# Designing a minibinder against bacterial uridine kinase

Target, uridine kinase: MATTKVTLPETVDLIHAWRAGVPLGRSLLVAVSGIDGSGKGFVSARLAEHCRGLGHRTAVINIDGWLRLPAERFRDTDPGGHFYRHAIRFDAMFSQLVLPLRDQRSIAVESDFAEETASSYRRERWEFDDIDVILLEGIYLLKSEFREHYDGSIWVECTFETALERAIARGQEGLEEKATIDAYRTIYFPAQERHFRLDHPKDHANALLLNDERLGDSVE

Starting binder: GIEKIFEKMEKDLEQFENNPNYEDAKKVIEETRKKAEEAYNNGEENKSISKYLDELYDKIKEIFKDDDSKSAAVFMAMFYFYYISLKKALQ

Computed backbone of the complex, before any changes:
């Protein structure tokens, strides 16, 4: 099965069509995935803006608040594999927030939350009302065990080279360029290679959206 | 406070005990923690304590500058996020 290459407007059209294909009693759940630094956040924000323009009440949820704490996601042994397996509290995210919201269109819940830079969890309140479309964005969403949750899925395509350049340019202030390169090459890219080998996310995505000038198209 | 973040960081970085640079890094972290605690007890402003953290980061970078091992890369990644957490606690 071939993943369809799409532009941003074509992606909006796909989401609109997918919404029409699911019962009105629940939200459409769309995964927007890609590698670290692929621009998934930017793409999701643009998609949400256009979906709202079509009259869809749209929730954007990213996985960054569902990261495990640094000591839990970083390991000296098999750091890429460990990160791939353990970095994100997927079970909690799906069971406490995403699937109840999808099933009922609305939710008001508190959950443990930690930003990427946090060293401890805090309580975060999530409140969504009468949502037509959920855009769930993050890494590893197309793991084999999660694919059945989604009504549609989009892979935001980006090379490792461009992703790393964006990470450096984002100016993680205080972080040296060398440390960024080393982390990506030792942890994040090996984790993505593990994901590619085990889950084949591009082959299982419904749509491929290029976001890399090296690949001939970028939405940024 | 920063005391609990230092304690957690020090404990969590123990996984790197077999890296040849670990003992030097541990020592610098412990020295900085002592300086930060003394500064707090002496009523120094958070800006002064934040400066000690910047010095810590510079010293850790220097310790690992020529260490191209995977272990060093993972140490620096974990340390960075604790360093940022410490800086945020002072804001």
């Amino acid at each position: 099965m071939a993943t369809t290459k799409v532009t941003l407007p074509e992606t909006v059209d796909l989401i609109h069509a997918w919404r029409a294909g699911v019962p009105l009693g629940r939200s459409l759940l769309v995964a927007v995935s890609g590698i670290d630094g692929s621009g998934k956040g930017f793409v999701s924000a643009r998609l949400a803006e256009h979906c709202r323009g079509l009259g869809h009440r749209t929730a954007v949820i990213n996985i960054d608040g569902w990261l495990r704490l640094p000591a839990e996601r970083f390991r000296d042994t098999d750091p890429g594999g460990h990160f791939y397996r353990h970095a994100i509290r997927f079970d909690a995210m799906f069971s406490q927030l995403v699937l109840p919201l999808r099933d009922q269109r609305s939710i008001a819940v508190e959950s443990d939350f930690a930003e990427e830079t946090a060293s401890s969890y805090r309580r975060e309140r999530w409140e969504f009302d009468d949502i037509d479309v959920i855009l769930l964005e993050g890494i590893y969403l197309l793991k084999s065990e999660f694919r059945e949750h989604y009504d549609g899925s989009i892979w935001v395509e980006c090379t490792f080279e461009t992703a790393l350049e964006r990470a450096i340019a984002r100016g993680q202030e205080g972080l040296e360029e060398k440390a960024t390169i080393d982390a990506y090459r030792t942890i994040y890219f090996p984790a993505q290679e593990r994901h590619f080998r085990l889950d084949h996310p591009k082959d299982h995505a419904n749509a491929l959206l290029l976001n890399d000038e090296r690949l001939g198209d970028s939405v940024e | 406070g920063i005391e609990k973040i230092f304690e957690k960081m020090e404990k969590d970085l123990e996984q790197f005990e077999n890296n040849p640079n670990y003992e030097d890094a541990k020592k610098v972290i412990e020295e900085t923690r002592k300086k930060a605690e003394e500064a707090y007890n002496n009523g120094e402003e958070n800006k002064s304590i934040s400066k000690y953290l910047d010095e810590l980061y510079d010293k850790i970078k220097e310790i690992f500058k020529d260490d191209d091992s995977k272990s060093a890369a993972v140490f620096m990644a974990m340390f960075y996020f604790y360093y940022i957490s410490l800086k945020k606690a002072l804001q």

All structures and binding effects described here come from computation, and none has been measured in an experiment.

## The face opposite target A71 and F74

The first candidate is I5M/D12F/Y82T. Binder I5 in helix 1 grazes target S119, D12 in the same helix rests on target A71, and Y82 in helix 4 lies against target S119. The combination is predicted to be deleterious, so the starting design remains the baseline. F12 extends to target F74 and M5 changes little, but T82 loses steady contact. Threonine may be too short to replace the tyrosine ring.

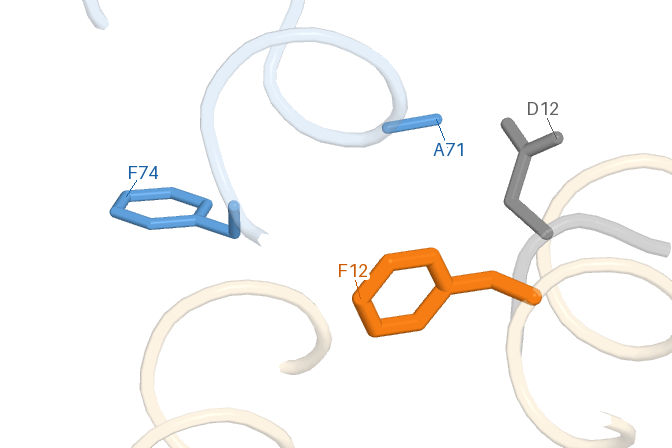
D12F beside target A71 and F74, with the old side chain gray, the new one orange and target residues blue. Throughout, dashed lines are the polar contacts of just the one model drawn; the text follows the consensus of the predictions, so the two can differ.

K8N/D12M/Y80W changes helix 1's K8, which skims target L69 and S119, along with D12 on target A71 and helix 4's Y80 on target L175. The predicted effect is strongly deleterious. N8 hydrogen-bonds to the target's S119 backbone, and W80 adds target T117, Q172 and E173, yet M12 loses its hold. Binder A77 also leaves target F74, and M78 leaves target P70. The bulky tryptophan may lever helix 4 away from that hydrophobic patch.

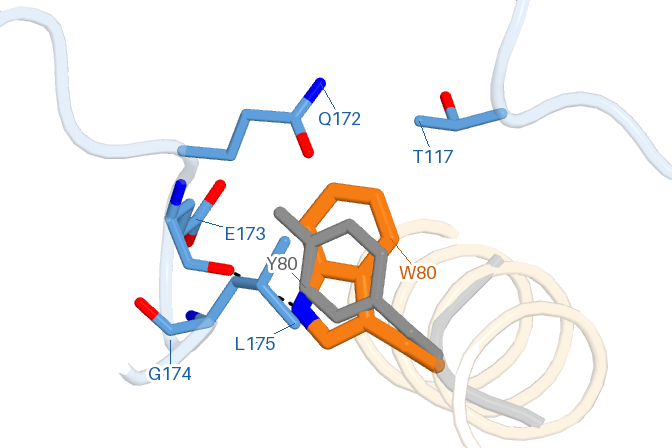
Y80W among target T117 and Q172 through L175.

In F16M/F64Y/K88M, helix 1's F16 leans on target D76, helix 3's F64 brushes target K178, and helix 4's K88 hydrogen-bonds to target T117. These swaps are predicted to be neutral and are not kept. M16 and Y64 make much the same contacts as their predecessors, while M88 gives up the hydrogen bond, suggesting that this bond is dispensable.

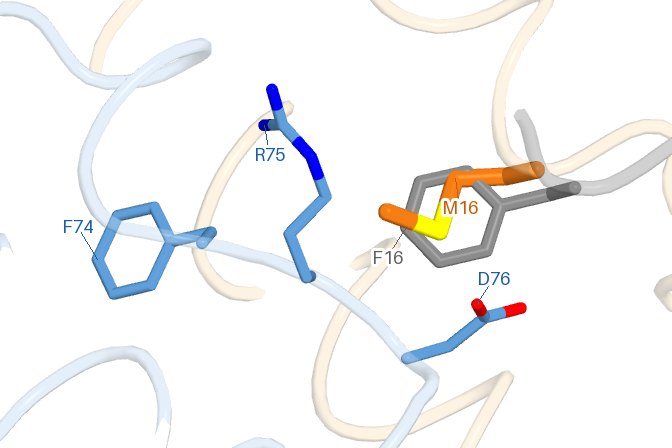
F16M near target F74, R75 and D76.

## Helices 3 and 4 along the target's loops

E45P/F81I/I84M alters E45, a loop residue with no lasting target contact, and two helix 4 residues: F81, against target P70, F74, E116 and T117, and I84, against target T117. This candidate is predicted to be beneficial and becomes the baseline. I81 keeps its predecessor's contacts except the acidic E116, and M84 stays on T117. A compact hydrophobic side chain may suit position 81 better, though proline could also help by stiffening the binder's loop.

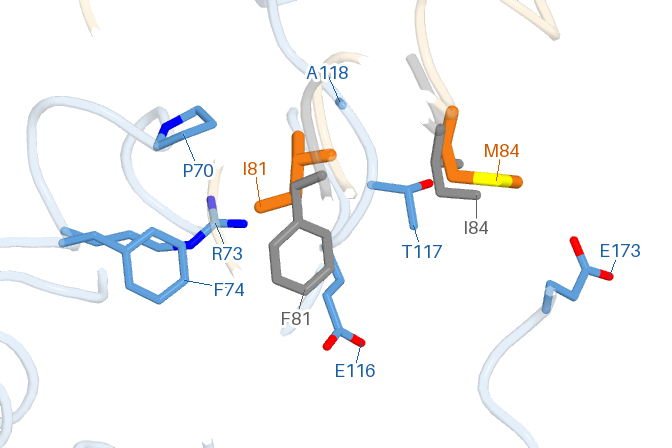
F81I and I84M with target P70, F74, E116, T117 and E173.

Next comes D12G/Y57L/Y80H. Binder D12 sits on target A71, and Y57 in helix 3 lies on target G174 and hydrogen-bonds to its backbone. Y80 now covers target E173 through L175, with a bond to the E173 backbone. The prediction is beneficial, and all three swaps join the baseline. G12 hardly reaches A71, L57 still rests on G174, and H80 keeps the E173 bond while fitting against target Q172 and L175. Binder K61 now bonds to the G174 backbone, and K8 to that of target S119. Smaller side chains may let the binder settle closer, but no single swap can claim the gain.

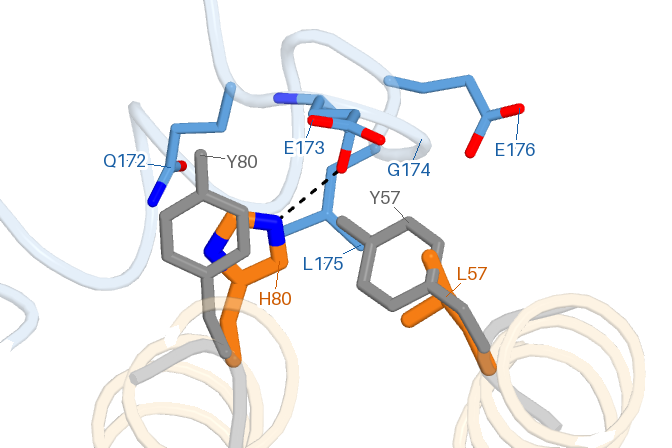
Y80H and Y57L along the target loop from Q172 to E176.

K8M/H80F/S85Y replaces three hydrogen-bonding side chains: K8 bonds to the backbone of target S119, H80 to that of target E173, and helix 4's S85 to S119. A strongly deleterious effect is predicted. All three bonds disappear, although M8 still touches S119 and F80 still touches target L175. Y85 bonds to target E115 and spreads over E115 through A118, while binder I81 loses target T117. Phenylalanine cannot supply histidine's polar contact, and tyrosine may crowd a spot that fits serine.

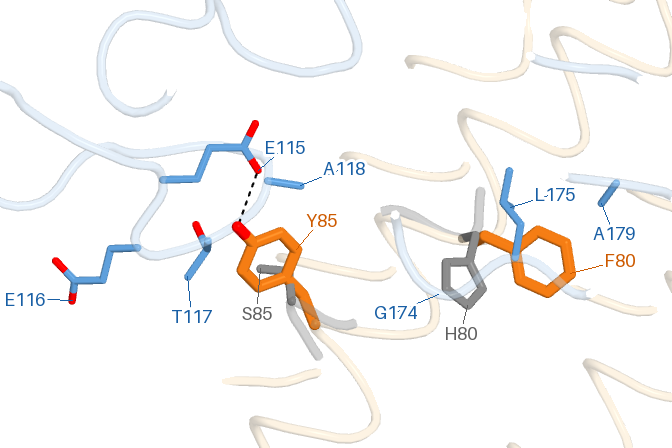
S85Y and H80F with target E115 through A118, G174 and L175.

## The rim around target D76 and K178

In Q15E/L57F/D68S, helix 1's Q15 starts out against target R75, bonded to the backbone at F74 and D76. Binder L57 rests on target G174, and loop residue D68 forms a salt bridge with target K178. The candidate is predicted to be deleterious. E15 keeps the D76 bond but loses the one to F74, plausibly because glutamate cannot donate a hydrogen bond as glutamine does. F57 leaves G174, S68 abandons the salt bridge, and binder H80 loses its bond to target E173, so the cost may be shared.

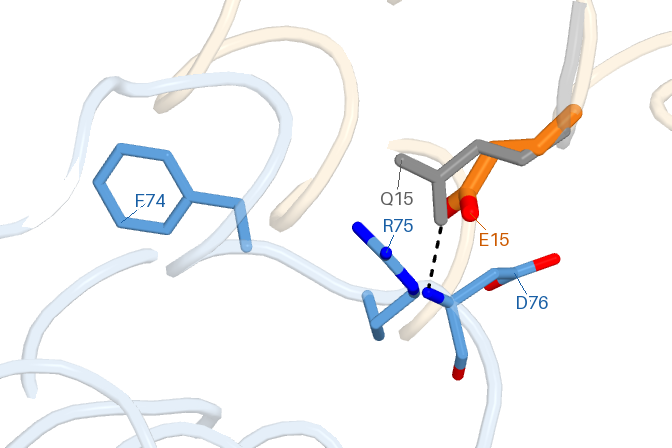
Q15E beside target F74, R75 and D76.

F16M/L57F/A77M involves F16 on target D76, L57 on target G174, and helix 4's A77, which lightly touches target F74, A183 and I187. The predicted outcome is deleterious. M77 reaches F74, but M16 and F57 only graze the target, and binder K61 and S71 lose their bonds to target G174 and D76. Since F16M appeared in a neutral candidate, the added bulk at 57 or 77 is the likelier cause.

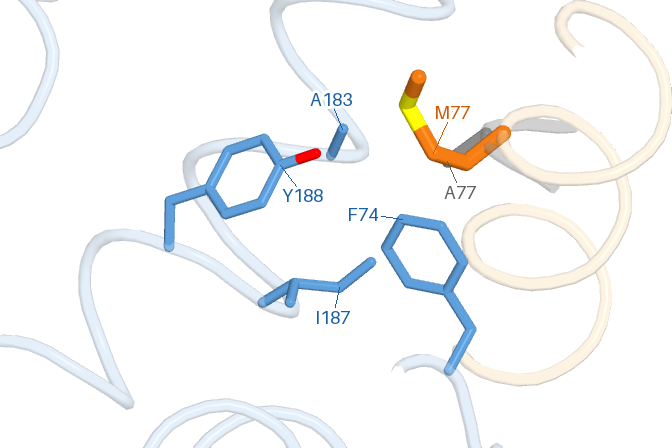
A77M facing target F74, A183, I187 and Y188.

Q15Y/I81D/Y82R changes Q15, with its bonds to the target backbone at F74 and D76, together with I81 on target P70, F74 and T117, and Y82 on target P70 and S119. The result is predicted to be severely deleterious. No reliable bound arrangement emerges, so new contacts cannot be read. Burying charged groups against the target's proline and phenylalanine would probably be costly, since they would have to shed their water.

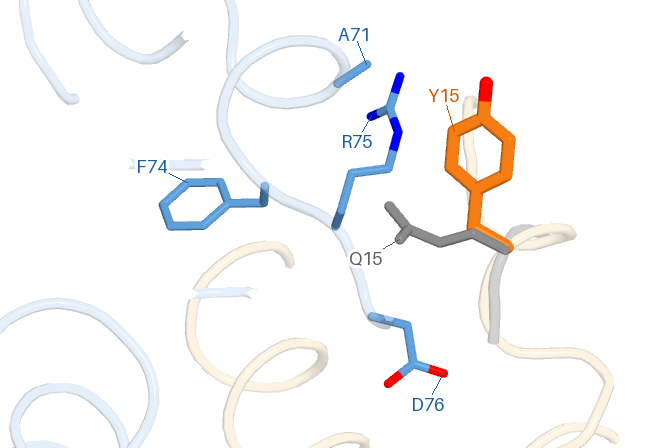
Q15Y near target A71, F74, R75 and D76, with the variant laid onto the baseline's pose.

With L57H/D68G/K70L, the affected contacts are L57 on target G174, the D68 bridge to target K178, and helix 4's K70 on target T186. The set is predicted to be deleterious. L70 adds target D76 and P79, but H57 and G68 make no stable contact, and hydrogen bonds from binder Q15, K61 and S71 are lost. The extra packing apparently cannot repay those losses.

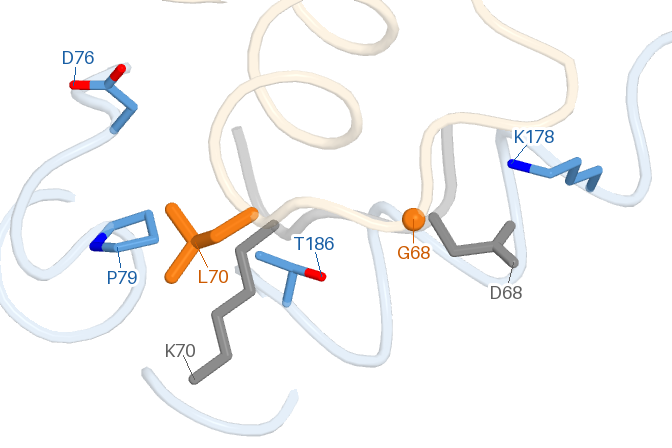
K70L and D68G with target D76, P79, K178 and T186.

## The target loop around G174

K61Y/D68S/M84E includes helix 3's K61, which bonds to the backbone of target G174, lies on L175 and pairs with E176. Binder D68 pairs with target K178, and M84 touches target T117 and E173. The prediction is strongly deleterious, and the complex cannot be modelled with confidence. The swaps remove the partners for both salt bridges and would put an acid beside target E173, so poor charge matching is a plausible cause.

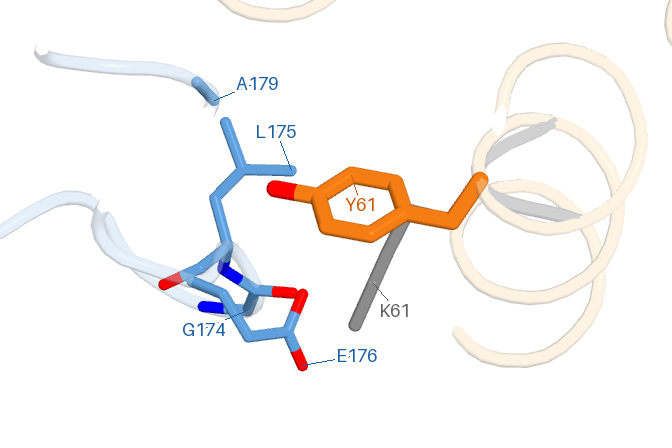
K61Y near target G174, L175, E176 and A179, with the variant superimposed on the baseline's pose.

L57K/S71D/K88I replaces L57 on target G174, helix 4's S71, which hydrogen-bonds to target D76, and K88, bonded to target T117. This too is predicted to be strongly deleterious, leaving no dependable pose. D71 would face another aspartate and probably be repelled, while K57 would put a charge where leucine provides nonpolar packing.

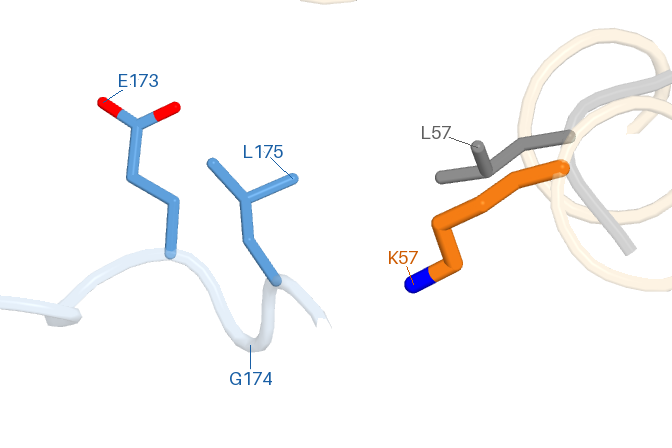
L57K beside target E173, G174 and L175.

In L57N/D67F/M76A, L57 again begins on target G174, loop residue D67 skims target K178, and helix 4's M76 skims target L175. A deleterious effect is predicted. None of the new side chains holds on to the target, and binder K61 loses its contacts with G174 and L175. Like phenylalanine and histidine, asparagine fails to stay on G174, which suggests that leucine's shape helps seat this loop.

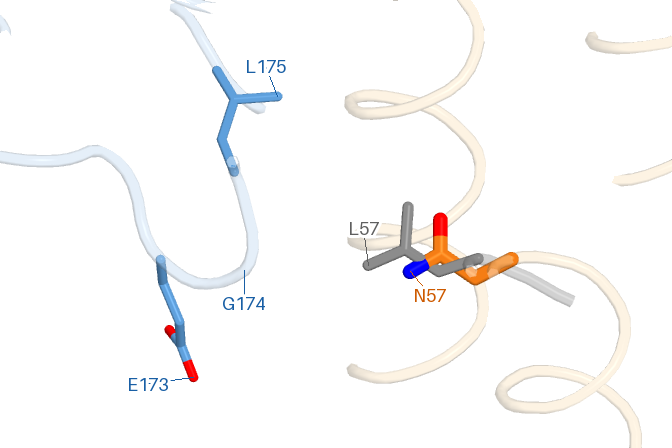
L57N next to target E173, G174 and L175.

Q15L/H80R/I81F alters Q15, bonded to the target backbone at F74 and D76, H80, bonded to the backbone of target E173, and I81, on target P70, F74 and T117. The swaps are predicted to be highly deleterious. L15 cannot make glutamine's bonds, and F81 again contacts target E116. R80 loses the E173 bond and pairs with target E176, while binder K61 loses that same partner. The salt bridge thus seems merely to change hands, at the cost of backbone bonds.

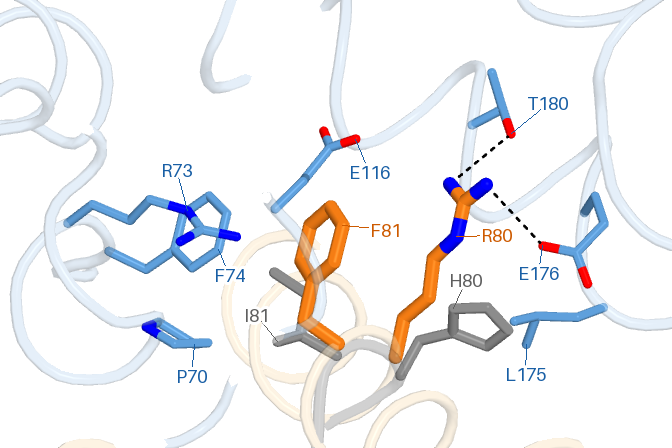
I81F and H80R with target P70, F74, E116, L175 and E176.

## The surface around target P70 and S119

K8R/Y82K/K87E changes K8, which lies on target S119 and bonds to its backbone, Y82, on target P70 and S119, and helix 4's K87, which just reaches target E173. The predicted effect is strongly deleterious, with no trustworthy placement of the binder. Lysine may be a poor substitute for a ring against proline, and E87 could repel E173.

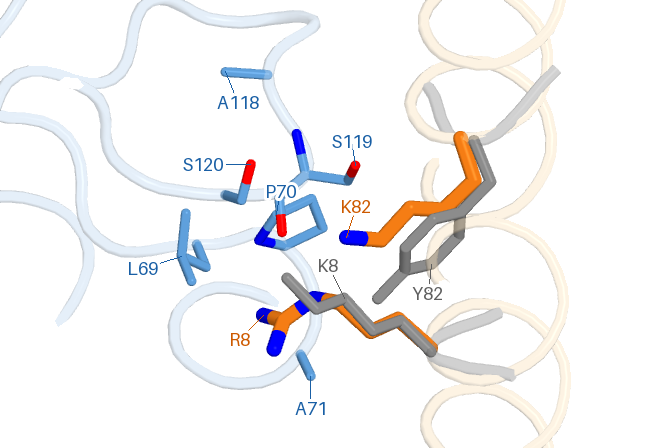
K8R and Y82K near target P70, A71 and S119, with the variant overlaid on the baseline's pose.

M78Y/Y83V/K88E lies wholly in helix 4, where M78 covers target P70, A71 and F74, Y83 brushes target E173, and K88 bonds to target T117. It is predicted to be deleterious. Y78 and E88 preserve the old contacts, and V83 loses only a slight one, so the local changes explain little. Binder K8, L57 and K61 all lose packing, perhaps because the binder shifts.

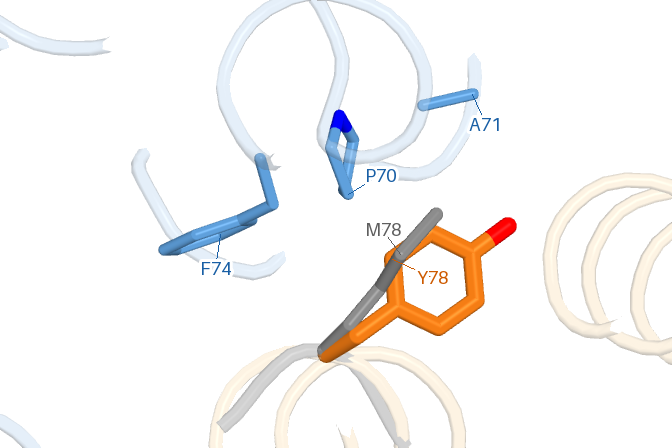
M78Y against target P70, A71 and F74.

K8V/I49V/K70P replaces K8, bonded to target S119, I49 in helix 3, which has no regular target contact, and K70, on target T186. The prediction is neutral, and the baseline stands. V49 stays out of the interface, while V8 and P70 on the binder retain only faint contact. Neither lysine therefore appears essential, and earlier losses involving position 8 may owe more to the accompanying swaps.

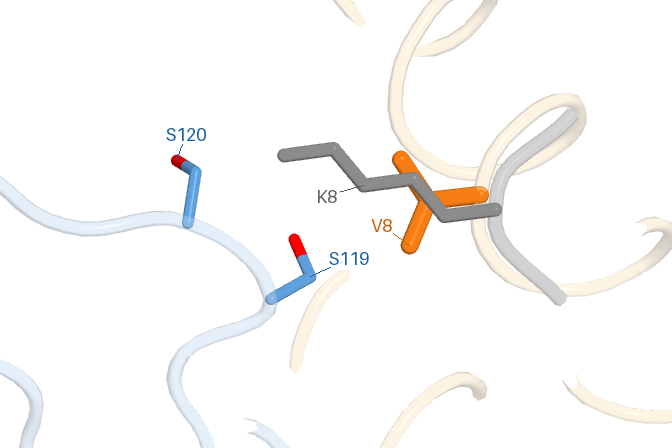
K8V beside target S119 and S120.

## What the target wants from a binder

The best design carries D12G/E45P/Y57L/Y80H/F81I/I84M. Together these swaps are predicted to be strongly beneficial relative to the start, and the interface is modelled with confidence.

Final binder: GIEKIFEKMEKGLEQFENNPNYEDAKKVIEETRKKAEEAYNNGEPNKSISKYLDELLDKIKEIFKDDDSKSAAVFMAMFHIYYMSLKKALQ

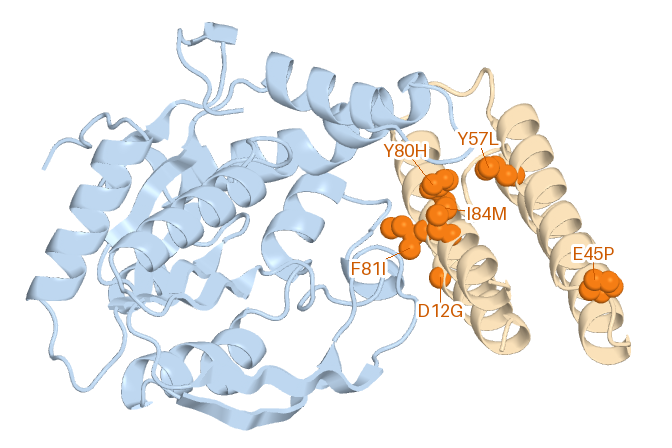
The whole final complex, with the target pale blue, the binder pale orange and side chains that differ from the start as orange spheres.

The predictions favor a largely hydrophobic helix 4, with binder M78, I81 and Y82 covering the target's P70 and F74 patch, and M84 on target T117. Binder A73 and V74 extend this surface toward target T186 and I187. Along the target's Q172 to E176 loop, they favor leucine at binder position 57, histidine at 80 to bond with the backbone, and lysine at 61 to reach both the backbone and E176.

Around the rim, the favored side chains are polar: binder Q15 for the target backbone at F74 and D76, small serines at 71 and 85 for target D76 and S119, and D68 for target K178. Binder positions 8, 16, 70 and 88 appear more forgiving, and glycine suffices at 12.

Because the swaps came in groups, each preference is an inference. The predictions argue against charges at binder positions 81 and 82, acids facing target D76 or E173, and bulkier residues at 57, 77, 80 or 85. They favor keeping the close fit and its backbone hydrogen bonds over adding contacts with larger side chains.